Scientist: The target is an Aquirufa ligand-binding SRPBCC domain-containing protein: MPSFRVKTKIKAPILHIWSLFDQNLLARLSPPFPPIKINRFDGCRRGDLVQLEIKLGFTRLIWDSEITDDFESENKIYFIDEGRRIPLGITFWKHQHILEKIDSRETWIIDHINYSTRSKFLDILLYPLLWGMIIYRKPLYQSILSLP

The starting design is a 94-residue minibinder: EKKIFGLTLDEYLDILEEDPDYDAEVEYIPEGEDDEEDEFFNFLLKNFAKSPFPYSFFKSFVRFQFSYLENGGEPDAEAAFEFFLSFFELLLSL

Where do they meet?

Colleague: A binder strand pairs with the target's strand at Met1 to Arg5. Binder helices and loops cover the target's helical surface from Lys120 to Ser143 and its loop around Pro32 and Phe33. All structures and binding effects here are computed predictions, with no laboratory measurement behind them.

Scientist: What does Phe5→Gly + Val26→Phe + Glu31→Asp do in the first round?

Colleague: Binder Phe5 rests on target Arg28, Val26 on target Phe4 and Tyr127, and Glu31 on target Met1. The ranking hardly moves, so the start remains the working design. Gly5 makes a backbone hydrogen bond to target Ser143, Phe26 keeps only Tyr127, and Asp31 grazes target Lys120. Gains and losses may cancel.

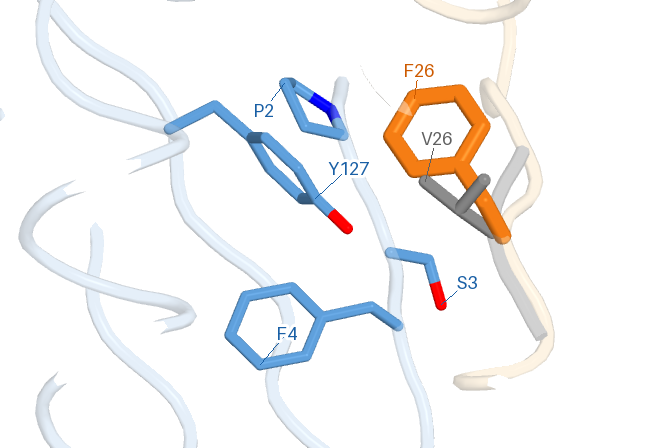
Val26→Phe, with the old side chain gray, the new one orange, and target Pro2, Ser3, Phe4 and Tyr127 blue. Each close-up shows one of several predicted models, with close polar atoms joined by dashes; the text counts only contacts that most of the models share.

Scientist: And Ile15→Lys + Glu25→His + Leu45→Val?

Colleague: Ile15 touches target Pro139 and Gln142. Glu25 holds target Arg5 by backbone pairing and a salt bridge, and Leu45 meets target Pro2, Ile124 and Tyr127. Predicted binding is weaker. Lys15 retains Pro139, His25 scarcely reaches Arg5, and Val45 keeps only Tyr127. Looser strand pairing and reduced hydrophobic coverage could both contribute.

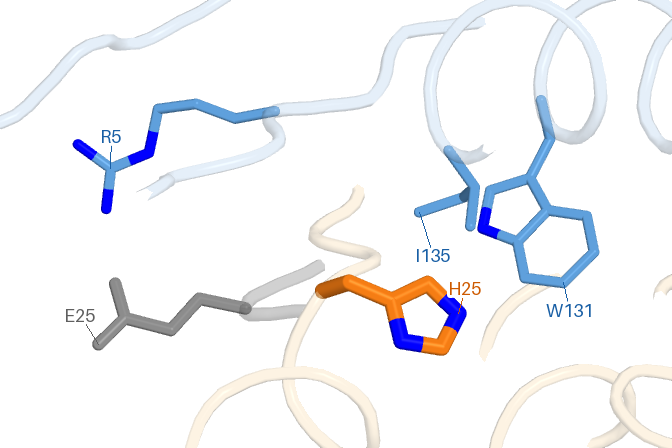
Glu25→His near target Arg5, Trp131 and Ile135, with the old binder overlaid on the new pose.

Scientist: What about Tyr28→Phe + Leu45→Asn?

Colleague: Tyr28, on the binder strand, contacts target Met1, Pro2, Lys120 and Ile124 and hydrogen-bonds to Asp123. Leu45 shares that patch from helix 2. The modelled interface deteriorates. Phe28, lacking the hydroxyl, lies against target Pro2 and Tyr127, while Asn45 finds no lasting partner. A small polar residue probably suits this greasy patch poorly, though either substitution could be responsible.

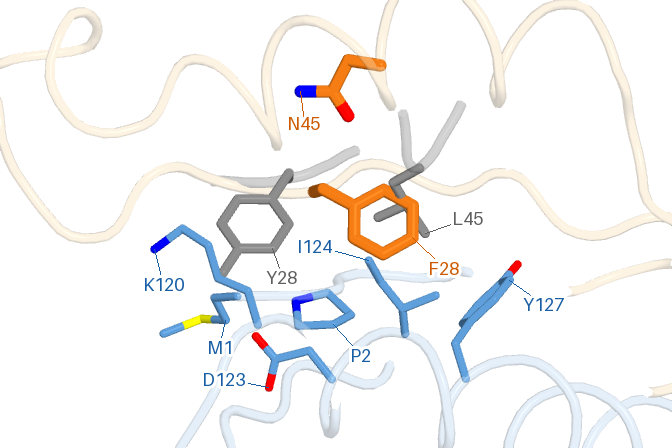
Tyr28→Phe + Leu45→Asn with target Met1, Pro2, Lys120, Asp123, Ile124 and Tyr127.

Scientist: How does Ile15→Glu + Glu25→Gln + Ile29→Leu fare?

Colleague: Ile15 sits on target Pro139 and Gln142, Glu25 pairs with target Arg5, and Ile29 pairs with target Met1 while touching Ser3. It ranks about the same and is set aside. Glu15 and Leu29 preserve their contacts, and Gln25 trades the salt bridge for a hydrogen bond. Intact backbone pairing may explain the tolerance.

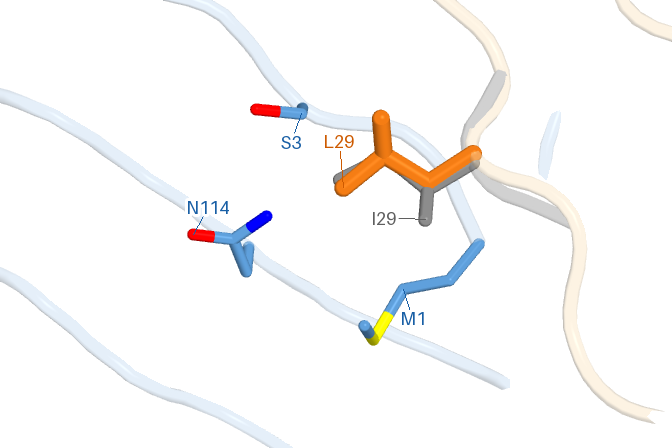
Ile29→Leu beside target Met1, Ser3 and Asn114.

Scientist: And Leu7→His + Tyr12→Asp + Pro54→Phe?

Colleague: Leu7 covers target Pro139 and Ser143. Tyr12 lies on target Tyr136, Pro139 and Leu140, hydrogen-bonding to the Tyr136 backbone. Pro54 touches target Trp131. Predicted binding is essentially unchanged, and nothing is kept. His7 and Asp12 disengage, but Phe54 spans target Tyr127, Pro128 and Trp131, perhaps compensating.

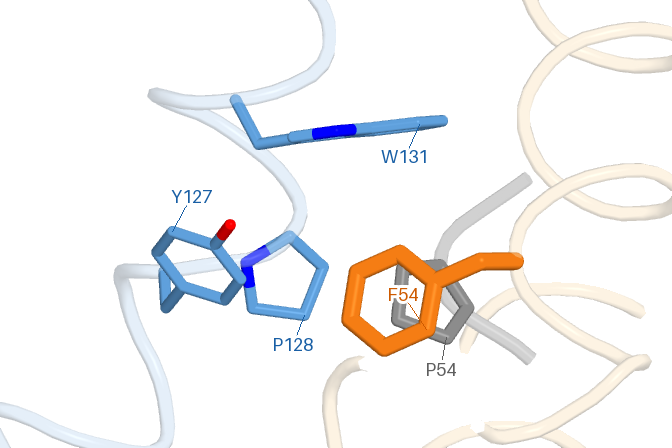
Pro54→Phe with target Tyr127, Pro128 and Trp131.

Scientist: What happens with Tyr12→Leu + Ile29→Leu + Gln65→Phe?

Colleague: Tyr12 bonds to target Tyr136 and Ile29 to target Met1. Gln65, in helix 3, lines target Pro31 to Phe33 and hydrogen-bonds to the Phe33 backbone. This ranks far worse. The binder docks differently, with Leu12 detached, Leu29 at target Tyr127 and Phe65 at target Trp131. Since Leu29 is tolerated earlier, losing both side-chain hydrogen bonds is the likelier cause.

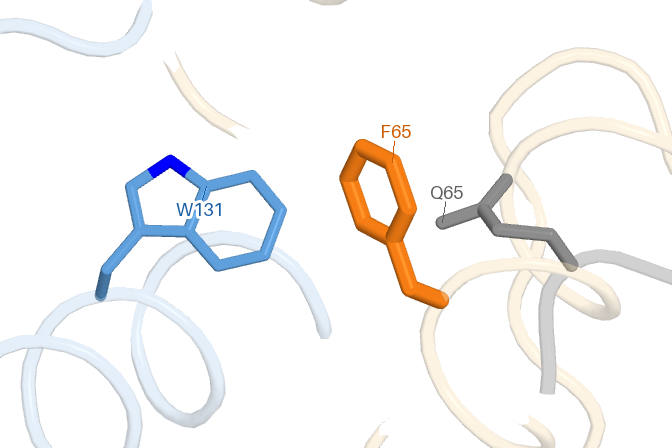
Gln65→Phe and target Trp131, with the old binder overlaid on the new pose.

Scientist: And Tyr28→Trp + Ile29→Leu + Tyr55→Leu?

Colleague: Tyr28 bridges the target's N-terminus and its helix around Asp123, Ile29 pairs with target Met1, and Tyr55 touches target Trp131. The modelled interface holds level, leaving the working design unchanged. Trp28 covers the same residues without the hydrogen bond, Leu29 stays paired, and Leu55 only brushes Trp131. Coverage at position 28 may matter more than that bond.

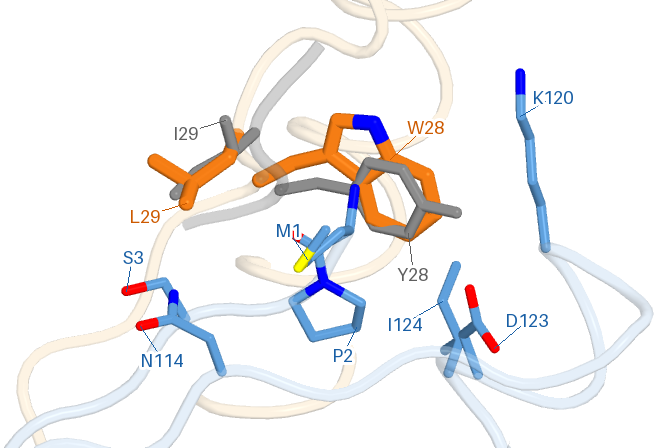
Tyr28→Trp + Ile29→Leu among target Met1, Pro2, Ser3, Asn114, Lys120, Asp123 and Ile124.

Scientist: What of Phe5→Asn + Pro54→Tyr + Gln65→Asn?

Colleague: The old residues touch the target's Arg28, Trp131 and Pro31 to Phe33, respectively. Predicted binding is stronger, and all three substitutions enter the working design. Asn5 hydrogen-bonds to Arg28's side chain and backbone and reaches target Ile144. Tyr54 spans target Tyr127, Pro128 and Trp131, and Asn65 keeps the Phe33 bond. Binder Asp21 and Asp23 also gain hydrogen bonds to target Lys138 and Trp131. Added polar pairing and aromatic coverage may both help.

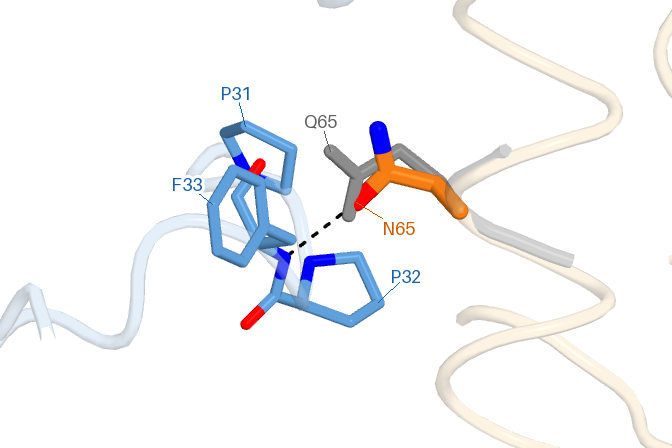
Gln65→Asn beside target Pro31, Pro32 and Phe33.

Scientist: From there, what does Asp19→Thr + Glu27→Leu + Leu91→Val do?

Colleague: Asp19 forms a salt bridge with target Lys138, Glu27 pairs with the target's Ser3 backbone, and Leu91 skims target Leu125. The variant ranks worse. Leu27 and Val91 behave much as their predecessors do, but neutral Thr19 merely leans on Lys138. The missing charge pair is a plausible cause.

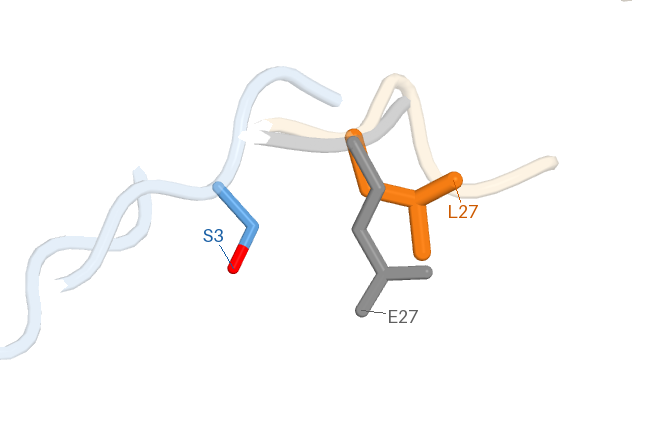
Glu27→Leu opposite target Ser3.

Scientist: And Glu25→Lys + Leu94→Glu?

Colleague: Glu25 pairs with the target's Arg5 backbone, and Leu94 lightly contacts target Ile124 and Leu125. The modelled interface deteriorates sharply. Lys25 stays paired but brings positive charge beside Arg5, while Glu94 grazes Leu125. The binder shifts, and its Asn5 loses the bonds to target Arg28. Charge repulsion may drive this.

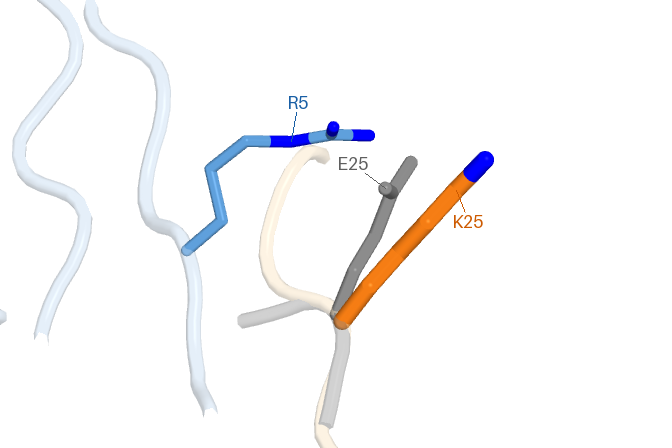
Glu25→Lys opposite target Arg5.

Scientist: How about Tyr12→Arg + Glu25→Gln + Phe48→Met?

Colleague: Tyr12 bonds to target Tyr136, Glu25 pairs with target Arg5, and Phe48 covers target Ile124 and Pro128. Predicted binding is much weaker. Gln25 stays paired, but Arg12 loses Tyr136 and Met48 loses Ile124. The bonds from binder Asp21 and Asp23 also disappear. Earlier rounds tolerate Asp12 and Gln25, so accumulated losses seem likelier than one indispensable residue.

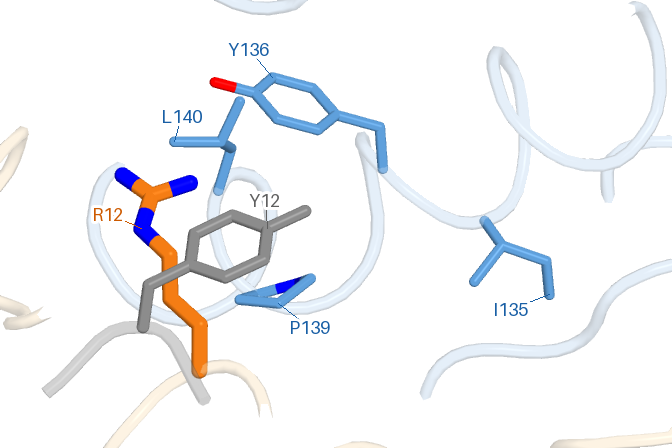
Tyr12→Arg with target Ile135, Tyr136, Pro139 and Leu140.

Scientist: And Tyr22→Asp + Leu69→Tyr?

Colleague: Tyr22, in a binder loop, just reaches target Ile135 and Lys138, and Leu69 rests on target Pro32. The pair ranks worse. Tyr69 keeps Pro32, but Asp22 has no stable contact, and its neighbours Asp21, Asp23 and Ala24 lose interactions with the target. A third consecutive aspartate may unsettle the loop.

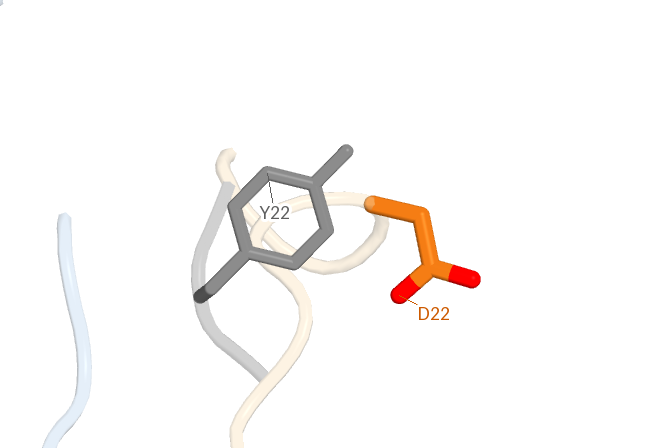
Tyr22→Asp, with the old binder overlaid on the new pose and no target residue near enough to draw.

Scientist: What follows from Leu7→Arg + Asp38→Glu?

Colleague: Leu7 lies against target Pro139 and Ser143, and Asp38 forms a salt bridge with target Lys120. Predicted binding weakens. Arg7 hydrogen-bonds to Ser143 but leaves Pro139, and neither Glu38 nor binder Glu37 keeps a salt bridge to Lys120. Because an earlier round tolerates a detached His7, the lost charge pairs look more suspect.

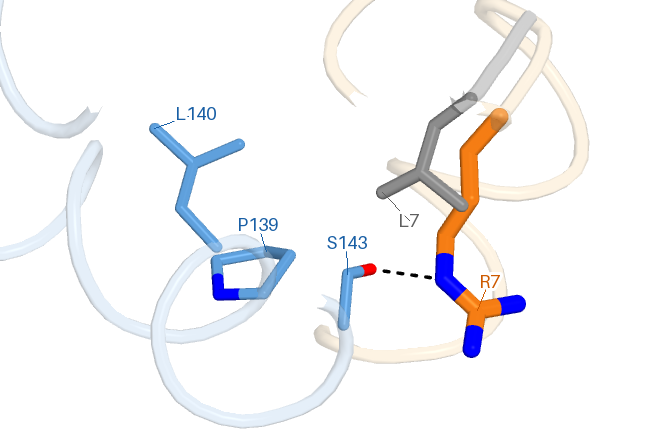
Leu7→Arg near target Pro139, Leu140 and Ser143.

Scientist: And Asn5→Phe + Phe48→Trp + Tyr54→Pro?

Colleague: Asn5 bonds to target Arg28, Phe48 covers target Ile124 and Pro128, and Tyr54 spans target Tyr127, Pro128 and Trp131. The ranking is similar, so the working design stands. Phe5 loses the hydrogen bonds and Pro54 keeps only Trp131, while Trp48 adds target Leu125. The larger ring may offset both reversions, or the retained Asn65 may matter more than its contacts suggest.

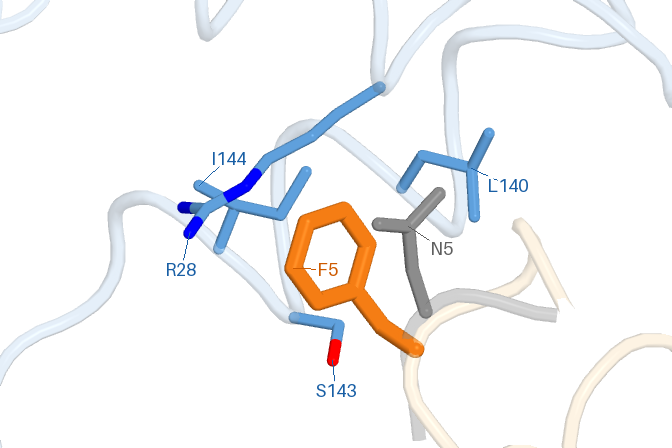
Asn5→Phe with target Arg28, Leu140, Ser143 and Ile144.

Scientist: What about Leu16→Ile + Ile29→Glu?

Colleague: Leu16 touches target Pro139, and Ile29 pairs with target Met1 while touching Ser3. The modelled interface improves, and both substitutions are kept. Ile16 still meets Pro139. Glu29 preserves the pairing and adds hydrogen bonds to target Ser3 and Asn114. A carboxylate plausibly suits these polar neighbours, although its effect is not separated from that of Ile16.

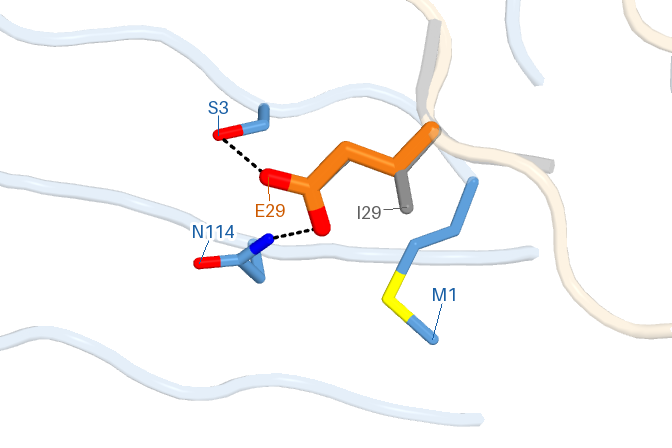
Ile29→Glu beside target Met1, Ser3 and Asn114.

Scientist: Which design is best overall?

Colleague: The one carrying Phe5→Asn + Leu16→Ile + Ile29→Glu + Pro54→Tyr + Gln65→Asn, which ranks far better than the start: EKKINGLTLDEYLDIIEEDPDYDAEVEYEPEGEDDEEDEFFNFLLKNFAKSPFYYSFFKSFVRFNFSYLENGGEPDAEAAFEFFLSFFELLLSL

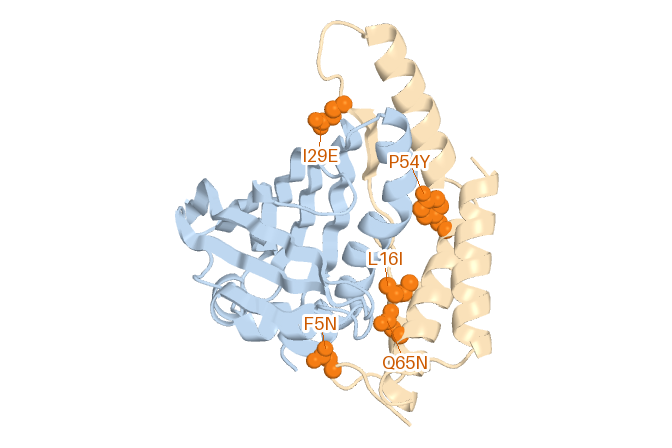
The final complex, with the target pale blue, the binder pale orange, and side chains that differ from the start as orange spheres.

Scientist: So what does this target want?

Colleague: The predictions favor a binder strand paired along target Met1 to Arg5, with glutamates at 25 and 29 and tyrosine or tryptophan at 28. They favor bulky hydrophobic or aromatic residues at binder 45, 48 and 54, covering target Ile124 to Trp131. Around these, binder Asp19 and Asp38 meet target Lys138 and Lys120, while binder Asn5, Tyr12 and Asn65 hydrogen-bond to target Arg28, Tyr136 and Phe33.

Because the substitutions come in groups, each preference is an inference. With that caution, the predictions disfavor positive charge facing target Arg5, small or polar residues at binder 45, extra acid at binder 22, a bulky ring at binder 65, and losing the salt bridges to either target lysine.